# Nanobody variants against a RelE/ParE family toxin

The target was a type II toxin-antitoxin system RelE/ParE family toxin from Macrococcus bohemicus, or possibly one domain of it.

Target sequence: MLYRITYSELAKQEIENIFNYIVYDLKNVKAAIDLRNNINRKFKSLKQFPYAYPIYKTQKDLEEEYRILVVNNYLLFYIVDDANKKISIERVIYRRKKLD

Starting nanobody, numbered sequentially like the target: QVQLVESGGGLVQAGGSLRLSCAASGNIYVLRIVGWYRQTPGSQRELVATINLDGGSSAGNTNYVDSVKGRFTISGDNAKNTVYLQMSSLKPEDTAVYYCNLRQKSFLTGEKYDYWGQGTQVTVSS

Structure prediction before any mutation:
């Protein structure tokens, strides 16, 4: 069963801001292409196995069960909508060193 | 959601100059082409100039309609998400409403989007 990947409006903006930064500010088109390829490779697996990646554990009360897919230095936060066979990418955030 | 705001239009004497600006806001993508179009009443919009802002080797590639070559220059400022049309040696036949157009494609998803501004009037008097 293949799940369909969708994106929140905020995630779309975060994704394109990241690529805009890599291409125009860092002047590194190769790094942007590599990141796109790495994301697409991870998405191939995610679409088959939407629950394969860890639940985001936090002390905050969250309305949704977020899961984290790590690609390069980025955290892709996503939610699985099993009823509609959808994976919704909600946030794409630069990874910082974690204490947990 | 992308919004385009044109500015810099106005009234100018023949032979004069104007600089149009197109400021883009919202979810702006890496892979994009910005164009200036113009329209007179009763006519279809016509292309004036384009700039390819796809980054990499195609960044800054420009194209012009023959009637403005040598007089108009399109340029971009990616830090401000703004594209300019520098118009020089203006003629009465350049009188029109000038529209900014943005075509963009997601670097990751491949989705394509097309946006238009509201237009800015340029009037060139003899």
């Amino acid at each position: 069963m293949l799940y369909r990947i969708t994106y929140s409006e905020l995630a779309k903006q975060e994704i394109e801001n990241i690529f805009n930064y890599i291409v125009y500010d860092l002047k590194n088109v190769k790094a942007a292409i590599d990141l796109r390829n790495n994301i697409n490779r991870k998405f191939k697996s995610l679409k088959q196995f939407p629950y394969a990646y860890p639940i985001y554990k936090t002390q905050k009360d969250l309305e949704e069960e977020y899961r984290i897919l790590v690609v390069n230095n980025y955290l892709l936060f996503y939610i699985v909508d099993d009823a509609n066979k959808k994976i919704s990418i909600e946030r794409v955030i630069y990874r910082r060193k974690k204490l947990d | 959601q992308v919004q385009l705001v044109e500015s810099g239009g106005g009234l100018v004497q023949a032979g004069g100059s104007l600089r149009l600006s197109c400021a883009a806001s919202g979810n702006i993508y890496v892979l994009r082409i910005v164009g200036w179009y113009r329209q007179t009443p009763g006519s279809q919009r016509e292309l004036v100039a384009t700039i390819n802002l796809d980054g990499g080797s195609s960044a800054g590639n420009t194209n012009y309609v023959d009637s403005v070559k040598g007089r108009f220059t399109i340029s971009g400022d990616n830090a401000k998400n703004t594209v300019y049309l520098q118009m020089s040696s203006l003629k009465p036949e350049d009188t029109a409403v000038y529209y900014c157009n943005l075509r963009q494609k997601s670097f990751l998803t491949g989705e394509k989007y097309d946006y238009w501004g509201q237009g800015t009037q340029v009037t060139v008097s003899s």

All structures and binding outcomes here were computed, and none was measured in an assay.

## 1. E111D

Binder E111, in CDR3, had no persistent contact with the target. Per the model, binding after E111D moved neither up nor down relative to the running best, the starting design. Aspartate also made no lasting contact, and shortening a free side chain while keeping its charge probably mattered little. The mutation was not kept.

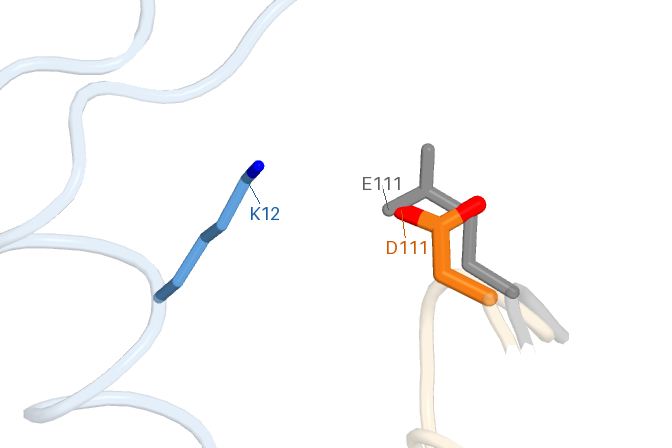
E111D near target K12, with the old side chain in gray, the new one in orange and target residues in blue. These views use one predicted model apiece and draw its polar contacts as dashes; the discussion ignores those that don't recur across predictions.

## 2. F107K

Binder F107, in CDR3, lay against target F19, A32, I33 and R36, and formed a backbone hydrogen bond with target E16. The predicted affinity of F107K came out far behind the running best. The variant could not be placed reliably. A charged amine presumably suited this largely nonpolar patch poorly, especially beside an arginine.

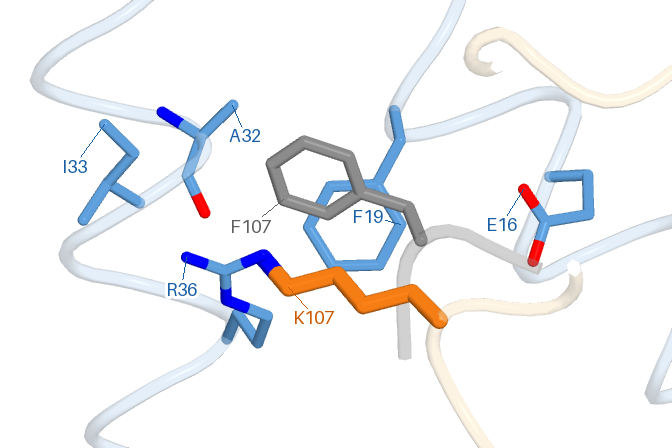
F107K laid onto the earlier design's pose, with target E16, F19, A32, I33 and R36.

## 3. D54G

Binder D54, in CDR2, only grazed target Y24. Modelled binding of D54G was on par with that of the running best, which stayed unchanged. Glycine grazed the same tyrosine. Binder I28 and V30 gained backbone hydrogen bonds to target N20, while binder G55 lost its bond to Y24 and binder L108 its contact with target R36. These shifts may have offset one another.

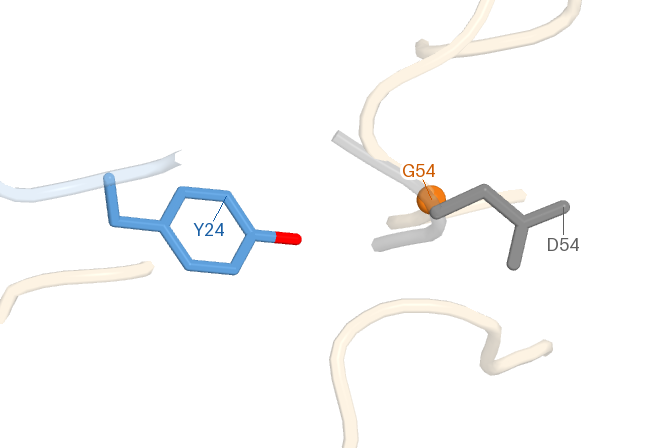
D54G beside target Y24.

## 4. L108F

Binder L108, in CDR3, nestled against target Y7, I15, R36 and I39. L108F was a predicted regression from the running best. Its binding geometry was uncertain. Phenylalanine preserved the hydrophobic character, so the likelier problem was fitting a larger, rigid ring where a branched side chain had sat.

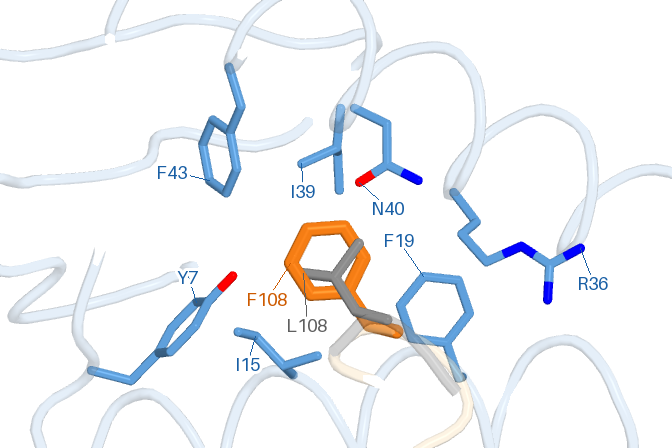
L108F among target Y7, I15, F19, R36, I39, N40 and F43.

## 5. S106K

Binder S106, in CDR3, was hydrogen-bonded to target E16. Computed binding after S106K moved downward relative to the running best, and no dependable arrangement emerged. Although lysine could in principle pair with the glutamate, this part of the loop may have lacked room for it.

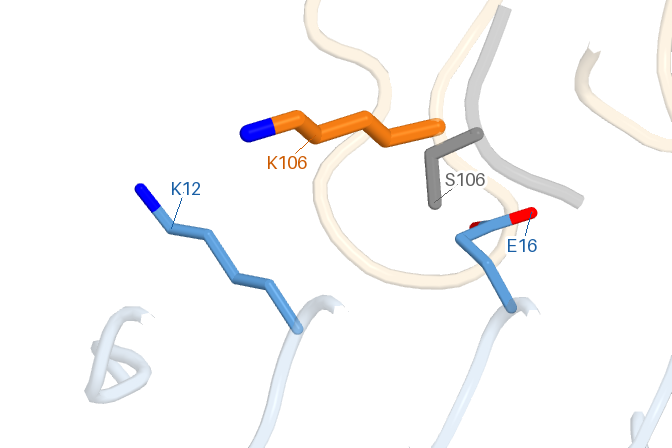
S106K with target K12 and E16.

## 6. L108R

This mutation again replaced the binder leucine that touched target Y7, I15, R36 and I39. The expected affinity of L108R came out behind the running best. The model did not settle on a complex. Arginine would have brought positive charge near two isoleucines and R36 and, like phenylalanine, may have been too large.

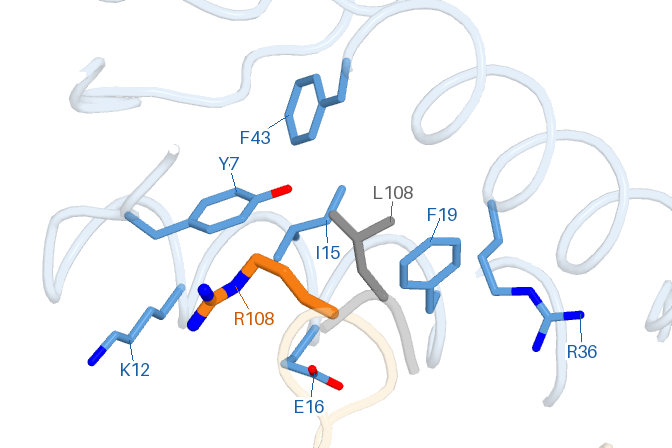
L108R among target Y7, K12, I15, E16, F19, R36 and F43.

## 7. S106D

Aspartate replaced the binder serine bonded to target E16. Predicted binding of S106D was weaker than that of the running best, and its placement was unreliable. Repulsion from E16 was plausible, but since both charges had now fared poorly, crowding offered a simpler shared explanation.

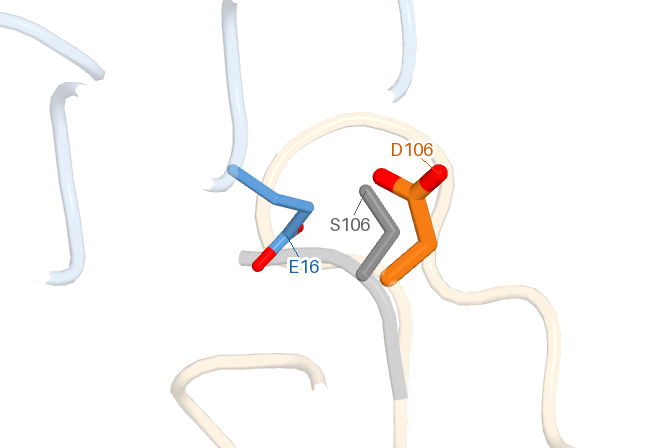
S106D beside target E16.

## 8. G26H

Binder G26, in CDR1, made only marginal contact with target Q13. G26H was a modelled regression from the running best, with no trustworthy geometry. So faint a contact did not explain the loss, though the loop may have needed glycine's backbone freedom.

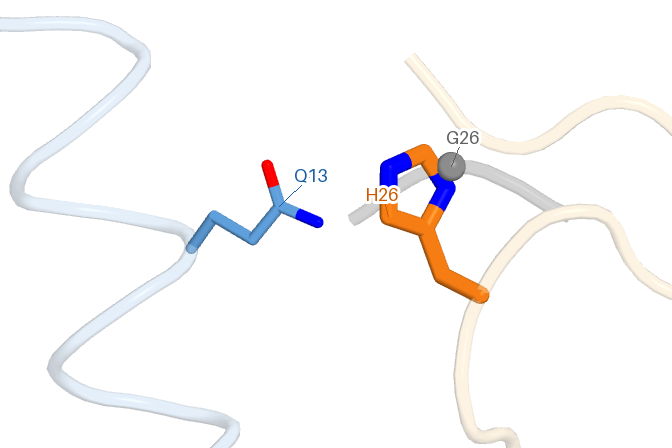
G26H laid onto the earlier design's pose, with target Q13.

## 9. E111K

This mutation reversed the charge of binder E111, which had no stable partner on the target. Per the model, binding after E111K moved downward relative to the running best. The complex was poorly defined. Given that aspartate had been tolerated, repulsion from nearby target K12 was a reasonable inference.

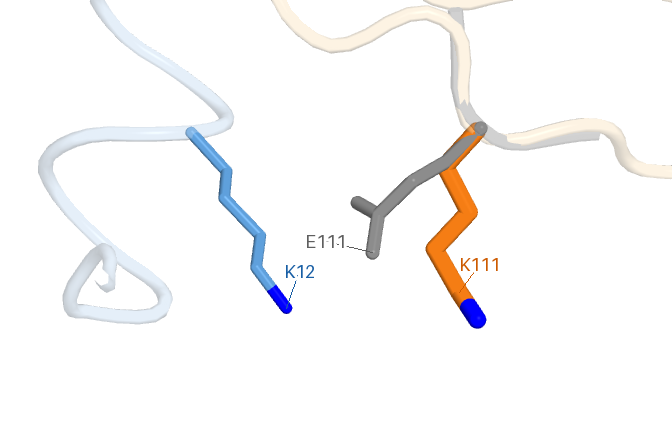
E111K near target K12.

## 10. F107L

Leucine replaced binder F107, which met target F19, A32, I33 and R36 and bonded through its backbone to E16. The predicted affinity of F107L came out even with the running best, and the mutation was not retained.

Leucine still touched F19 and R36, with its backbone bond now going to R36. Elsewhere, binder R32 bonded to target Y24, binder L108 reached F19, and binder E111 formed a salt bridge with target K12. Binder G55 lost its bond to Y24, and L108 its contact with R36. A smaller hydrophobic group apparently sufficed alongside these adjustments.

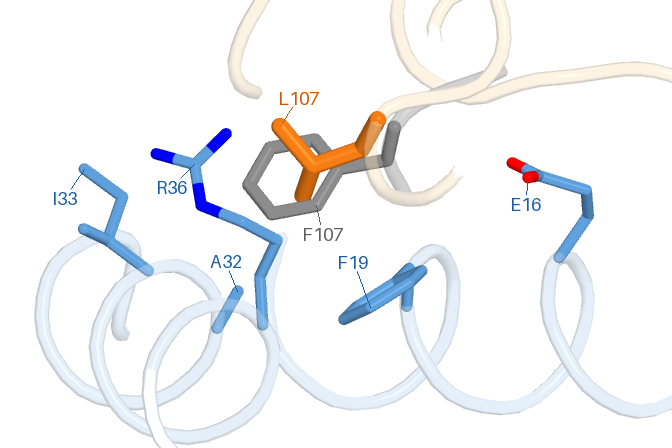
F107L with target E16, F19, A32, I33 and R36.

## 11. F107G

This mutation removed the binder ring that covered target F19, A32, I33 and R36. Computed binding of F107G was weaker than that of the running best. The variant could not be positioned with confidence. Glycine presumably left bare a patch that leucine had still partly covered.

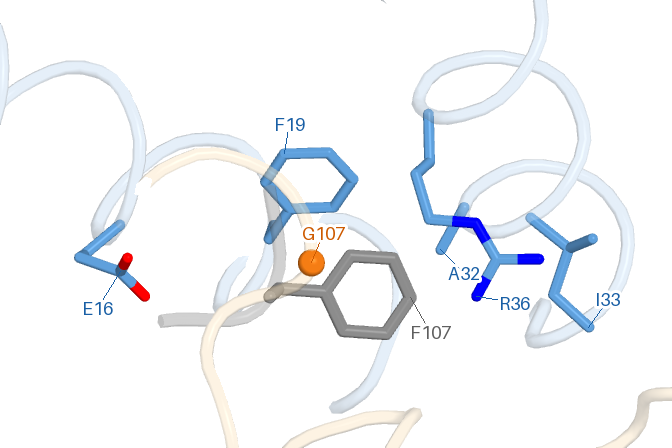
F107G with target E16, F19, A32, I33 and R36.

## 12. S106G

Glycine replaced binder S106, the hydrogen-bond partner of target E16. S106G was a large predicted improvement and became the running best.

Glycine merely brushed E16, and binder L108 lost contact with target Y7 and R36. However, binder I28 gained a backbone hydrogen bond to target N20, binder R32 a hydrogen bond to target Y24, and binder E111 a salt bridge with target K12. Each had also appeared in a variant with no predicted gain, so these contacts were an incomplete explanation. A smaller, more flexible residue may have let CDR3 seat better, consistent with the losses from lysine and aspartate.

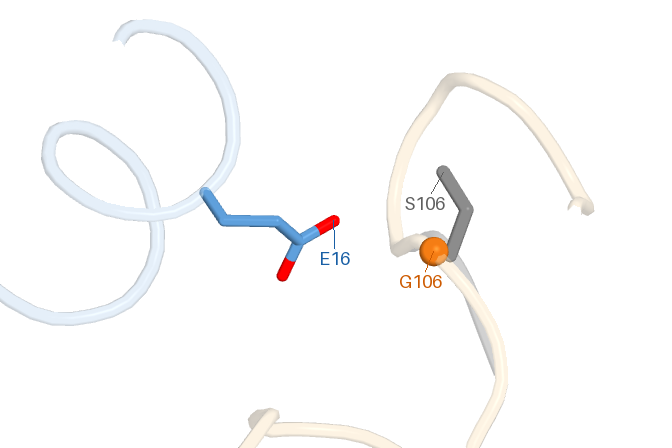
S106G beside target E16.

## 13. V30I

In the S106G design, binder V30 of CDR1 rested against target F19, N20, V23 and Y24. Modelled binding after V30I moved neither up nor down relative to the running best. Isoleucine kept all of these contacts but F19, suggesting that the extra carbon was tolerated without benefit. Valine was retained.

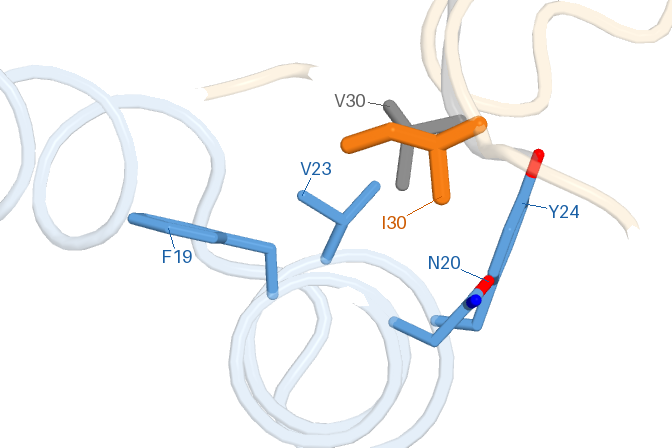
V30I with target F19, N20, V23 and Y24.

## 14. L53M

Binder L53, in CDR2, now touched target Y24 only lightly. The expected affinity of L53M came out even with the running best, so leucine stayed. Methionine formed a backbone hydrogen bond with Y24, as leucine had in the starting design, so its side chain probably added little.

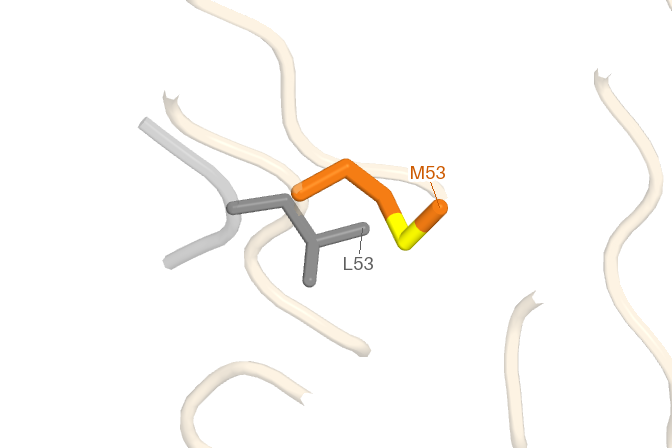
L53M, with no target residue close enough to be drawn.

## 15. G55L

Binder G55, in CDR2, skimmed target V23, Y24 and V29. Predicted binding of G55L was stronger than that of the running best, and the mutation was carried forward with S106G. Leucine settled against target V29, and binder framework residue N78 gained contact with Y24. The added side chain likely covered hydrophobic surface that glycine had left exposed.

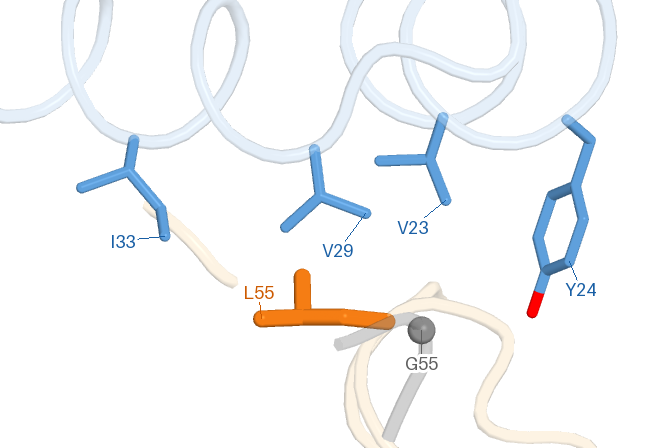
G55L with target V23, Y24, V29 and I33.

## 16. F107Q

In the S106G/G55L design, binder F107 still contacted target F19, A32, I33 and R36 and bonded to E16. F107Q was a large computed regression from the running best.

Glutamine kept the backbone bond and lay against E16 and F19, but lost A32, I33 and R36. New contacts from binder L55 to target I33 and binder L108 to target Y7 evidently did not compensate. As with lysine, a polar group seemed a poor substitute for hydrophobic bulk.

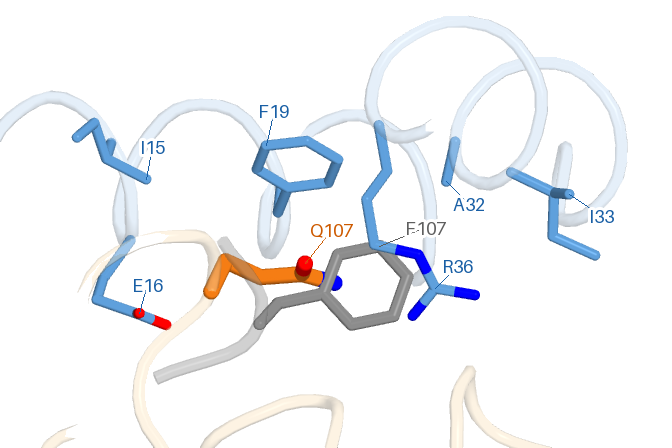
F107Q with target I15, E16, F19, A32, I33 and R36.

## 17. N27S

Binder N27, in CDR1, had only glancing contacts with target Q13, E16 and N17. Per the model, binding after N27S moved neither up nor down relative to the running best. Serine made no sustained contact, implying that asparagine had contributed little. The mutation was not adopted.

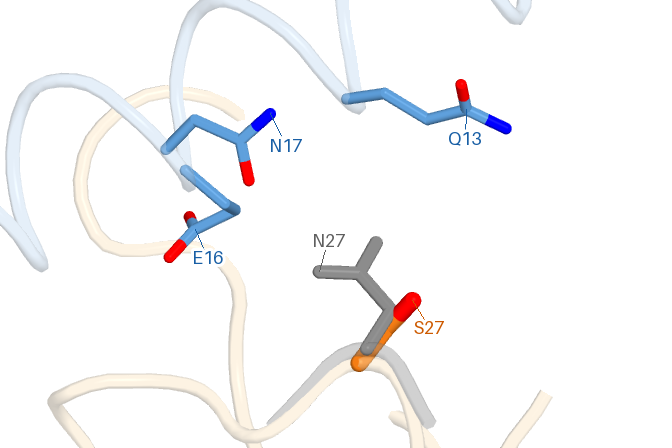
N27S with target Q13, E16 and N17.

## 18. G56L

Binder G56, in CDR2, lightly touched target V23 and Y24. The predicted affinity of G56L came out behind the running best. Unlike its neighbor at position 55, this leucine found no lasting partner, and it may have restricted the loop without covering any target surface.

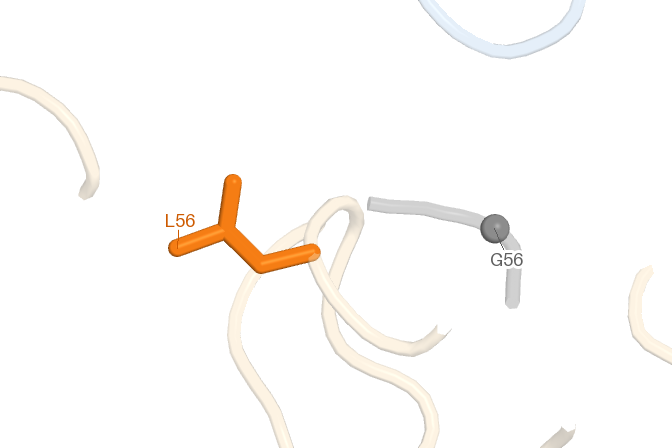
G56L, with the old binder laid onto the new pose and no target residue close enough to be drawn.

## Final design and target preferences

The best design overall was S106G/G55L. Its predicted binding was far better than that of the starting nanobody, and its interface was modelled with moderate confidence.

Final sequence: QVQLVESGGGLVQAGGSLRLSCAASGNIYVLRIVGWYRQTPGSQRELVATINLDLGSSAGNTNYVDSVKGRFTISGDNAKNTVYLQMSSLKPEDTAVYYCNLRQKGFLTGEKYDYWGQGTQVTVSS

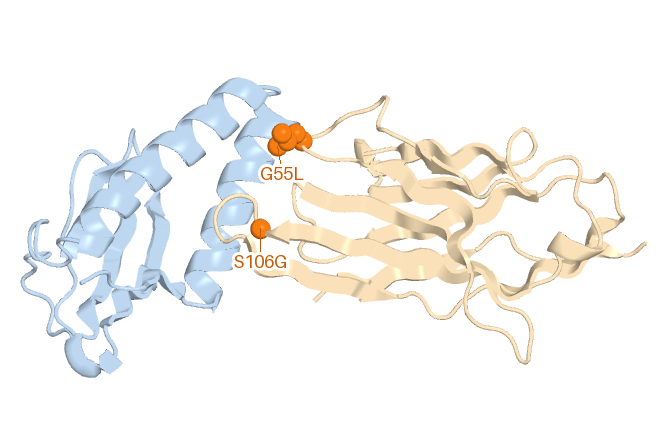
The final complex, with the target in pale blue, the binder in pale orange and side chains that differ from the start as orange spheres.

The predictions favored hydrophobic side chains fitted to the target's helices. Binder position 107 needed phenylalanine or leucine against target F19 and R36, and position 108 did best with leucine against target I15 and I39. Binder position 30 accepted valine or isoleucine near target V23 and Y24, and leucine at 55 extended the interface to target V29.

Around this core, the predictions favored glycine at binder position 106, even at the cost of a hydrogen bond, and an acidic residue at 111 near target K12. The final model also included hydrogen bonds from binder I28 to target N20 and from binder R32 to target Y24, although neither binder residue was mutated.

The predictions disfavored lysine, glutamine or glycine at binder position 107, bulkier residues at 108, either charge at 106, positive charge at 111, and the larger residues tried in place of binder G26 and G56.